# Residue replacements in a minibinder against MgrA

The target was the HTH-type transcriptional regulator MgrA.

Target sequence: MSDQHNLKEQLCFSLYNAQRQVNRYYSNKVFKKYNLTYPQFLVLTILWDESPVNVKKVVTELALDTGTVSPLLKRMEQVDLIKRERSEVDQREVFIHLTDKSETIRPELSNASDKVASASSLSQDEVKELNRLLGKVIHAFDETKEK

Starting binder sequence: HKTPFQIALEGFNAAVERYVSEGFDEEAKEEALRYLDKMMELAGPEDNDAMNEAFFRLNDAIRYARNQ

In silico complex, binder last:
């Protein structure tokens, strides 16, 4: 009996296809309008929740490497989406601030998830449950044997 | 006819391939990062999928190398 085998195949395809369709929505409706990339959008979502933040928090929350975060943030500063500021207390710490430009973008982009849910006919409770279930999948693959 | 973004992406792909296949050489990593930076500058809306895939591919390769 291999019903579990079929379920995993369906889950993987569902995740792939859902991500692709949602990403196309963001690219066409949001990123094109504001000339953003998806990594830039992810950084902004962290800043809209809490600003200013230490670069290490961005690295940790997005599961990124410091080597790739540096050029990402450099580009974001060049296009005036963020401002970087080195701590006077600990010069190894760099803080990231929102700009007037990224604050202007915030109202439309902070509602982006609600717009996707509305377009897909998902209730807010269904969105919360879906995110909870996706979290289980993410943790299963992000956590190896720690001990 | 290749766009400047597509030319940079080819250089990026070659650099990442060398990085992964040649023992995570630091020179290949720095070259890949330079192409990534250039790609971010050159990318238009139609390049966003390729730009996003490139960013996370290099990020994942570097994280893998650090865990070796």
């Amino acid at each position: 009996m291999s019903d579990q085998h079929n379920l995993k195949e369906q889950l993987c395809f569902s995740l792939y296809n859902a991500q692709r369709q949602v990403n196309r929505y963001y690219s066409n409706k949001v990123f094109k309008k504001y000339n953003l990339t998806y990594p830039q959008f992810l950084v902004l979502t962290i800043l809209w929740d809490e600003s200013p933040v230490n670069v290490k928090k961005v690295v940790t929350e997005l599961a990124l490497d410091t080597g790739t975060v540096s050029p990402l943030l450099k580009r974001m500063e060049q296009v005036d989406l963020i401002k970087r500021e080195r701590s006077e207390v600990d010069q190894r710490e760099v803080f990231i601030h929102l700009t007037d430009k990224s604050e202007t973008i915030r109202p439309e982009l902070s509602n982006a998830s609600d717009k996707v849910a509305s377009a897909s006919s998902l209730s807010q409770d269904e969105v919360k449950e879906l995110n909870r279930l996706l979290g289980k999948v993410i943790h299963a693959f992000d956590e190896t044997k720690e001990k | 006819h290749k766009t400047p973004f597509q030319i940079a992406l080819e250089g990026f792909n070659a650099a990442v391939e060398r990085y992964v296949s040649e023992g995570f050489d630091e020179e290949a990593k720095e070259e890949a990062l330079r192409y990534l930076d250039k790609m971010m500058e050159l990318a238009g809306p139609e390049d966003n999928d390729a730009m996003n895939e490139a960013f996370f591919r290099l990020n994942d390769a570097i994280r893998y190398a650090r865990n070796q």

Every structure and binding effect described here was predicted by computation, not measured.

## Candidate 1: N52M

With N52M, the binder was predicted to underperform the parent sequence, here the starting design. Binder N52, in helix 3, had hydrogen-bonded to the backbone of target Y38. Methionine touched target N23 and Y38 but lost that bond, and binder N48 lost its bond to the target L36 backbone. Those losses probably explained the drop, and N52 stayed.

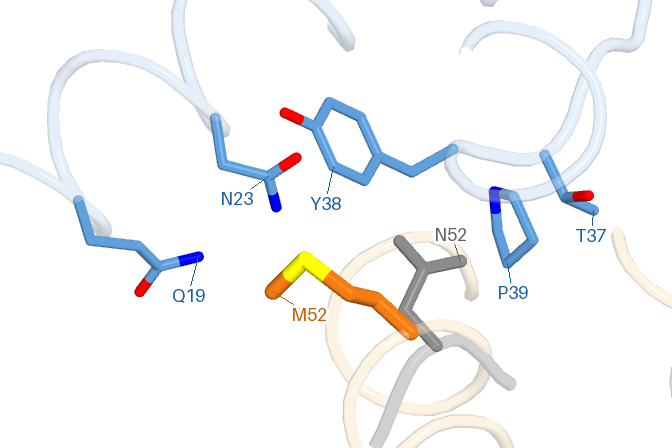
N52M near target N23 and Y38, with the old side chain gray, the new one orange and target residues blue. Throughout, dashed lines are the polar contacts of just the one model drawn; only those that persist from model to model count as bonds in the text.

## Candidate 2: I62L

There was reason to expect that I62L made binding stronger. In helix 3, isoleucine had rested against target D65, while leucine also reached G67, perhaps because it branches farther from the backbone. Binder R66 also gained a hydrogen bond to target T66. I62L entered the parent sequence.

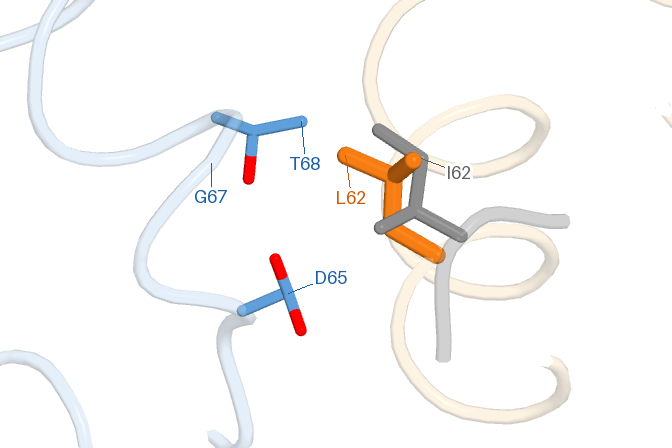
I62L beside target D65, G67 and T68.

## Candidate 3: N48L

N48L amounted to a predicted upgrade to binding. This helix 3 asparagine had hydrogen-bonded to target S27 and touched F31. Leucine gave up the bond but nestled against target F31, K32 and T37, suggesting that this patch rewarded nonpolar contact. N48L was carried forward.

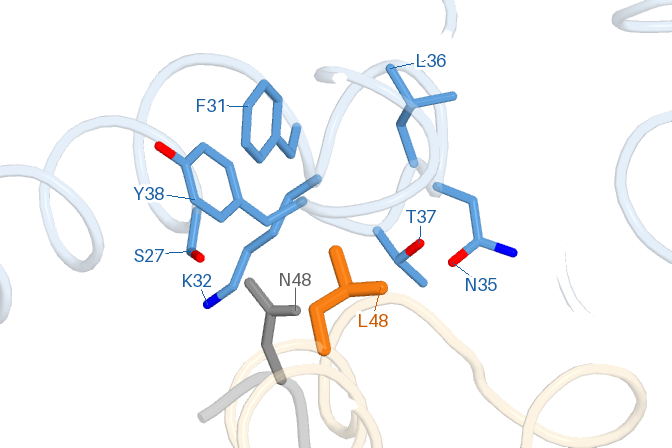
N48L among target S27, F31, K32 and T37.

## Candidate 4: N52D

Following N52D, the binder was expected to bind about as tightly as the parent sequence. Aspartate kept the hydrogen bond to the target Y38 backbone and added contact with T37. Its similar size and acceptor oxygens probably let it stand in for asparagine. The parent sequence was unchanged.

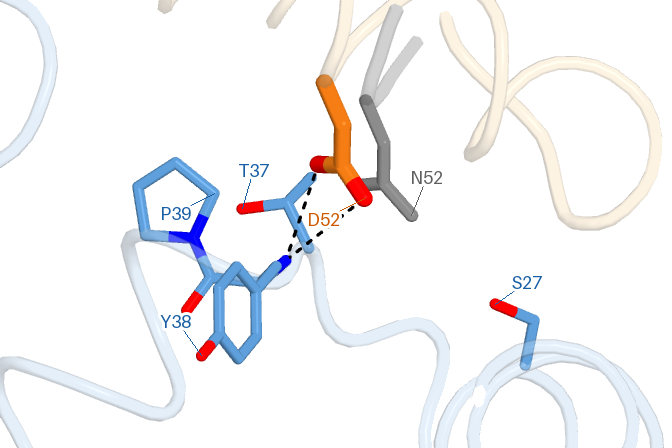
N52D next to target T37, Y38 and P39.

## Candidate 5: L62N

The L62N candidate fell short of the parent sequence in predicted binding. Asparagine still touched target D65 and hydrogen-bonded to T68, but lost G67, while binder L58 came away from target T68. The new bond apparently did not repay the lost packing, so L62 stayed.

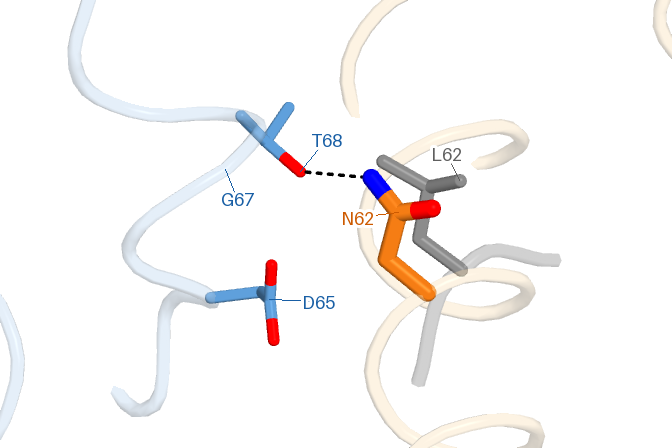
L62N with target D65, G67 and T68.

## Candidate 6: P45Y

The prediction gave reason to expect much weaker binding from P45Y. Like proline, tyrosine touched target K32, and it added a hydrogen bond to N28. However, binder L48 lost target K32, and binder D49 lost its bond to target S27. Proline may have shaped the start of helix 3 to position these neighbours, and it was retained.

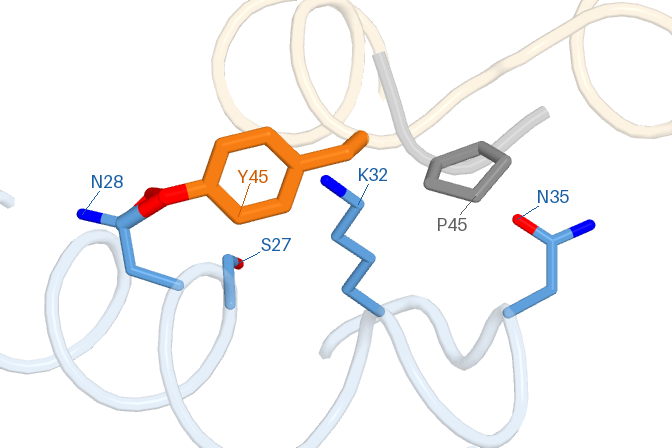
P45Y near target S27, N28 and K32.

## Candidate 7: A43N, P45W and F56M

Together, A43N, P45W and F56M were a large downgrade to modelled binding. Binder loop residue 43 lost its backbone hydrogen bond to target N35, W45 lay against target S27 and K32, and residue 56 in helix 3 traded target Y38 and P39 for L64. Binder N52 also lost its bond to target Y38. No replacement could be blamed individually, and none was kept.

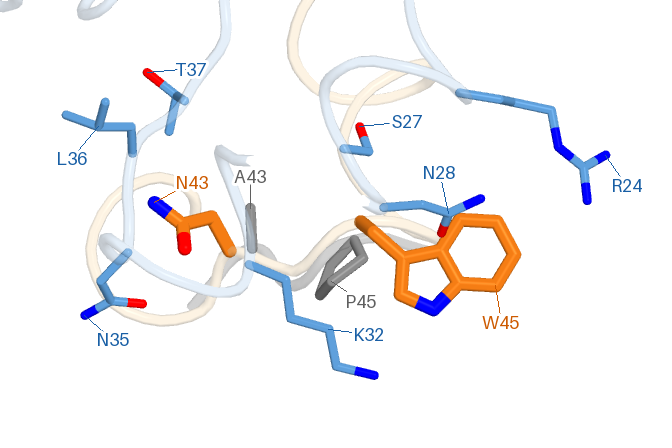
P45W and A43N near target S27, K32 and N35, with the old binder laid onto the new pose.

## Candidate 8: N59D

After N59D, predicted binding remained about as tight as before. Aspartate preserved this helix 3 position's hydrogen bonds to target T68 and the D65 backbone, along with its contact with L64. Matching asparagine's shape seemed to matter more than the added charge. The parent sequence kept N59.

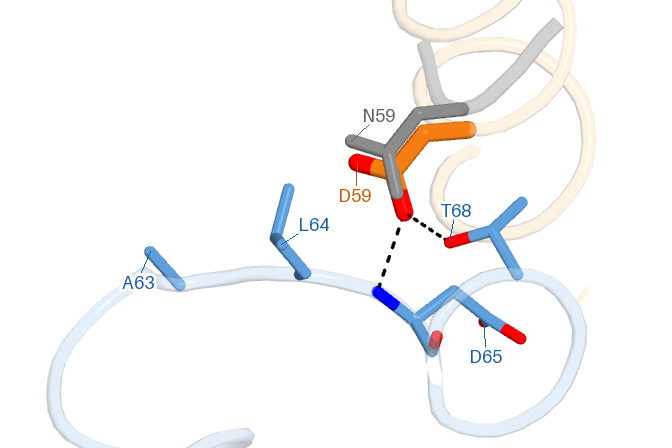
N59D beside target L64, D65 and T68.

## Candidate 9: N52W

When N52W was assessed, the binder was predicted to do far worse than the parent sequence. It could not be placed reliably on the target, so its contacts were unknown. Tryptophan was plausibly too bulky where asparagine had met the target Y38 backbone, and it was discarded.

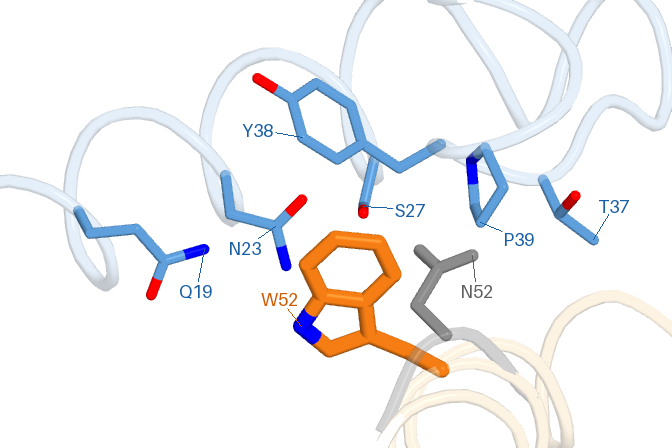
N52W with target N23, T37, Y38 and P39.

## Candidate 10: L62H

Much weaker binding was to be expected from L62H. Leucine had lain against target D65 and G67, but histidine gave no trustworthy arrangement to compare. Taken with L62N, this suggested that polar side chains suited the spot poorly. L62 remained.

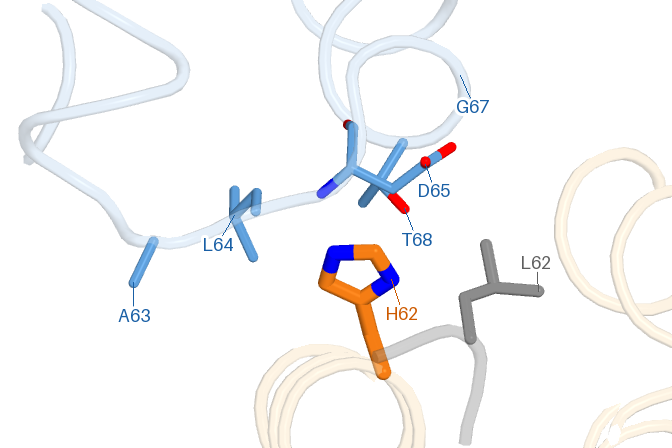
L62H near target D65, G67 and T68.

## Candidate 11: L48F

L48F was roughly neutral for predicted binding. Phenylalanine kept contact with target T37 but exchanged F31 and K32 for N35 and L36. The patch seemed to accept either hydrophobic shape, and the parent sequence retained leucine.

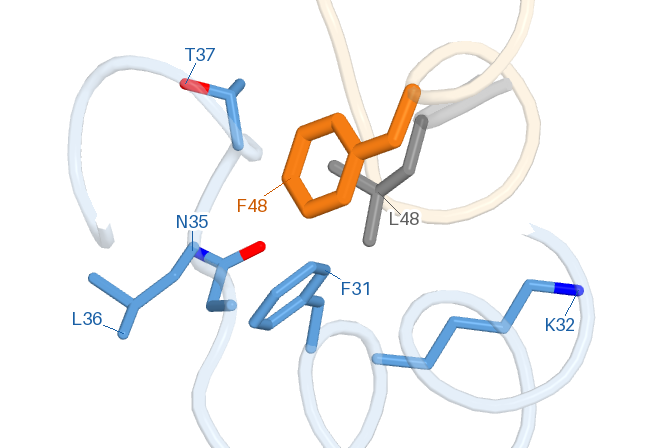
L48F among target F31, K32, N35, L36 and T37.

## Candidate 12: L48P, N52F and R66T

Following L48P, N52F and R66T, all in helix 3, the binder was predicted to bind far less tightly. No dependable complex emerged to show why. Proline could have distorted the helix, phenylalanine could not replace the side-chain bond to target Y38, and threonine could not form arginine's salt bridge with target D65. Their effects were inseparable, and all were dropped.

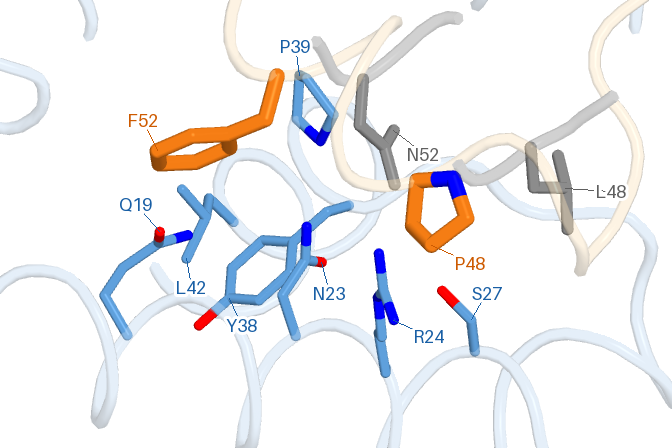
N52F and L48P near target N23, S27 and Y38.

## Candidate 13: N59S

The N59S binder trailed the parent sequence by a wide margin in the prediction. Serine kept the hydrogen bond to the target D65 backbone but lost the one to T68, probably being too short to bridge them. Binder M40 and F55 also lost target L72 and L64, respectively. N59 stayed.

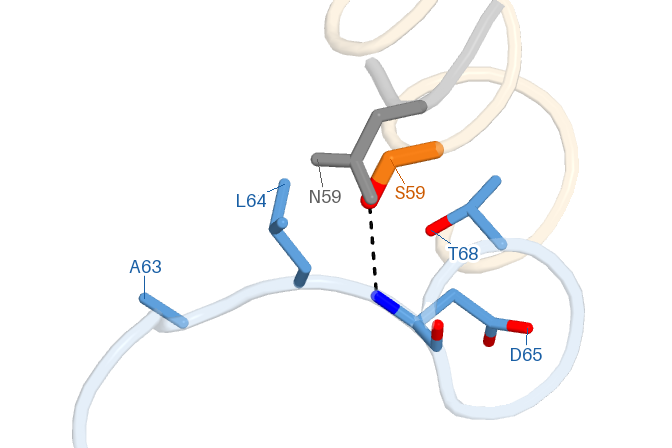
N59S next to target L64, D65 and T68.

## Candidate 14: D37S, M40Y and N52D

There were grounds to expect stronger binding from D37S, M40Y and N52D combined. In helix 2, residue 37 only grazed the target before and after, while Y40 kept methionine's contacts with target L72 and R75. Binder D52 preserved the bond to target Y38, and binder L48 and M51 gained target N35 and T37, respectively.

N52D alone had been about neutral, hinting that the helix 2 changes contributed, but the contacts did not single out a cause. All three joined the parent sequence.

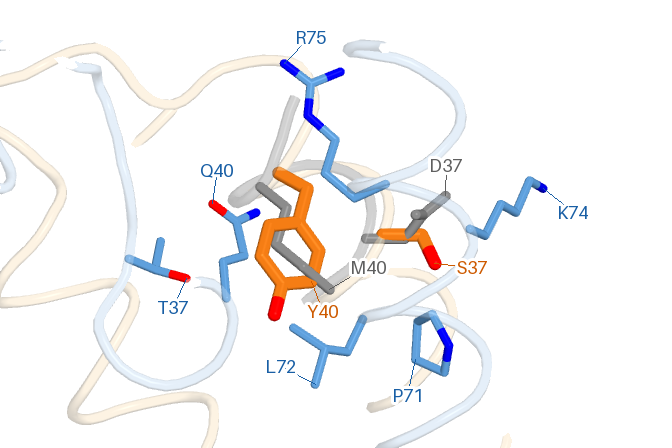
M40Y and D37S beside target P71, L72, K74 and R75.

## Candidate 15: F55A

F55A represented a major downgrade to computed binding. From helix 3, the phenyl ring had fitted among target P39, L64, T68 and L72, whereas alanine merely brushed T68. That probably left a largely hydrophobic hollow unfilled. F55 was retained.

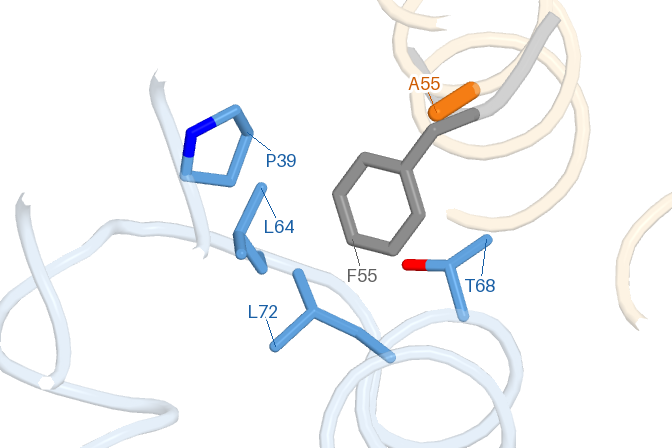
F55A among target P39, L64, T68 and L72.

## Candidate 16: L36I, F56I and R63Y

After L36I, F56I and R63Y, the binder was expected to hold the target much less tightly. In helix 2, I36 made fuller contact with target P71. In helix 3, I56 lost target Y38 and P39, while Y63 kept a hydrogen bond to target T144 but lost A63 and D65. Either loss could have mattered, and the set was rejected.

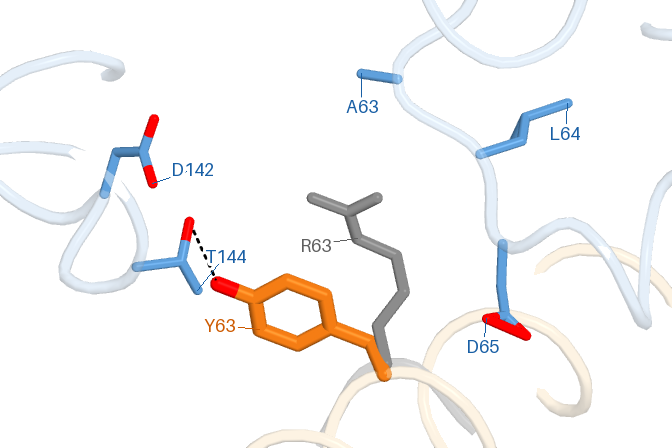
R63Y near target A63, D65 and T144.

## The final design

The best design was candidate 14, carrying D37S, M40Y, N48L, N52D and I62L. It was predicted to bind far better than the start, with a confidently modelled interface.

Final sequence: HKTPFQIALEGFNAAVERYVSEGFDEEAKEEALRYLSKMYELAGPEDLDAMDEAFFRLNDALRYARNQ

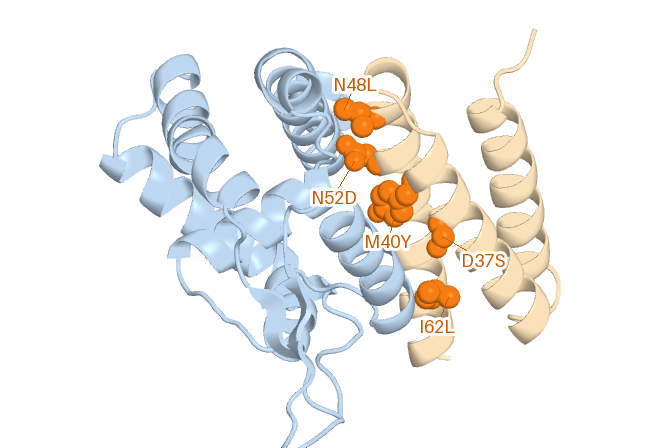
The final complex, with the target pale blue, the binder pale orange and side chains that differ from the start as orange spheres.

## What MgrA wanted from a binder

The predictions favored an interface carried mainly by binder helix 3. Its nonpolar contacts came from F55 among target P39, L64, T68 and L72, F56 against target Y38 and P39, leucine or phenylalanine at 48, and leucine at 62. From helix 2, Y40 covered target L72 and R75.

Where the target offered its backbone, the predictions favored asparagine or aspartate, at binder 52 for target Y38 and at binder 59 for target D65 and nearby T68. Binder R63 and R66 added polar contacts around target D65, although, like F56, they were only replaced in combinations.

The changes to avoid, on these predictions, were larger hydrophobic residues at binder 52, shortened side chains at 55 or 59, polar residues at 62, and an aromatic ring in place of P45.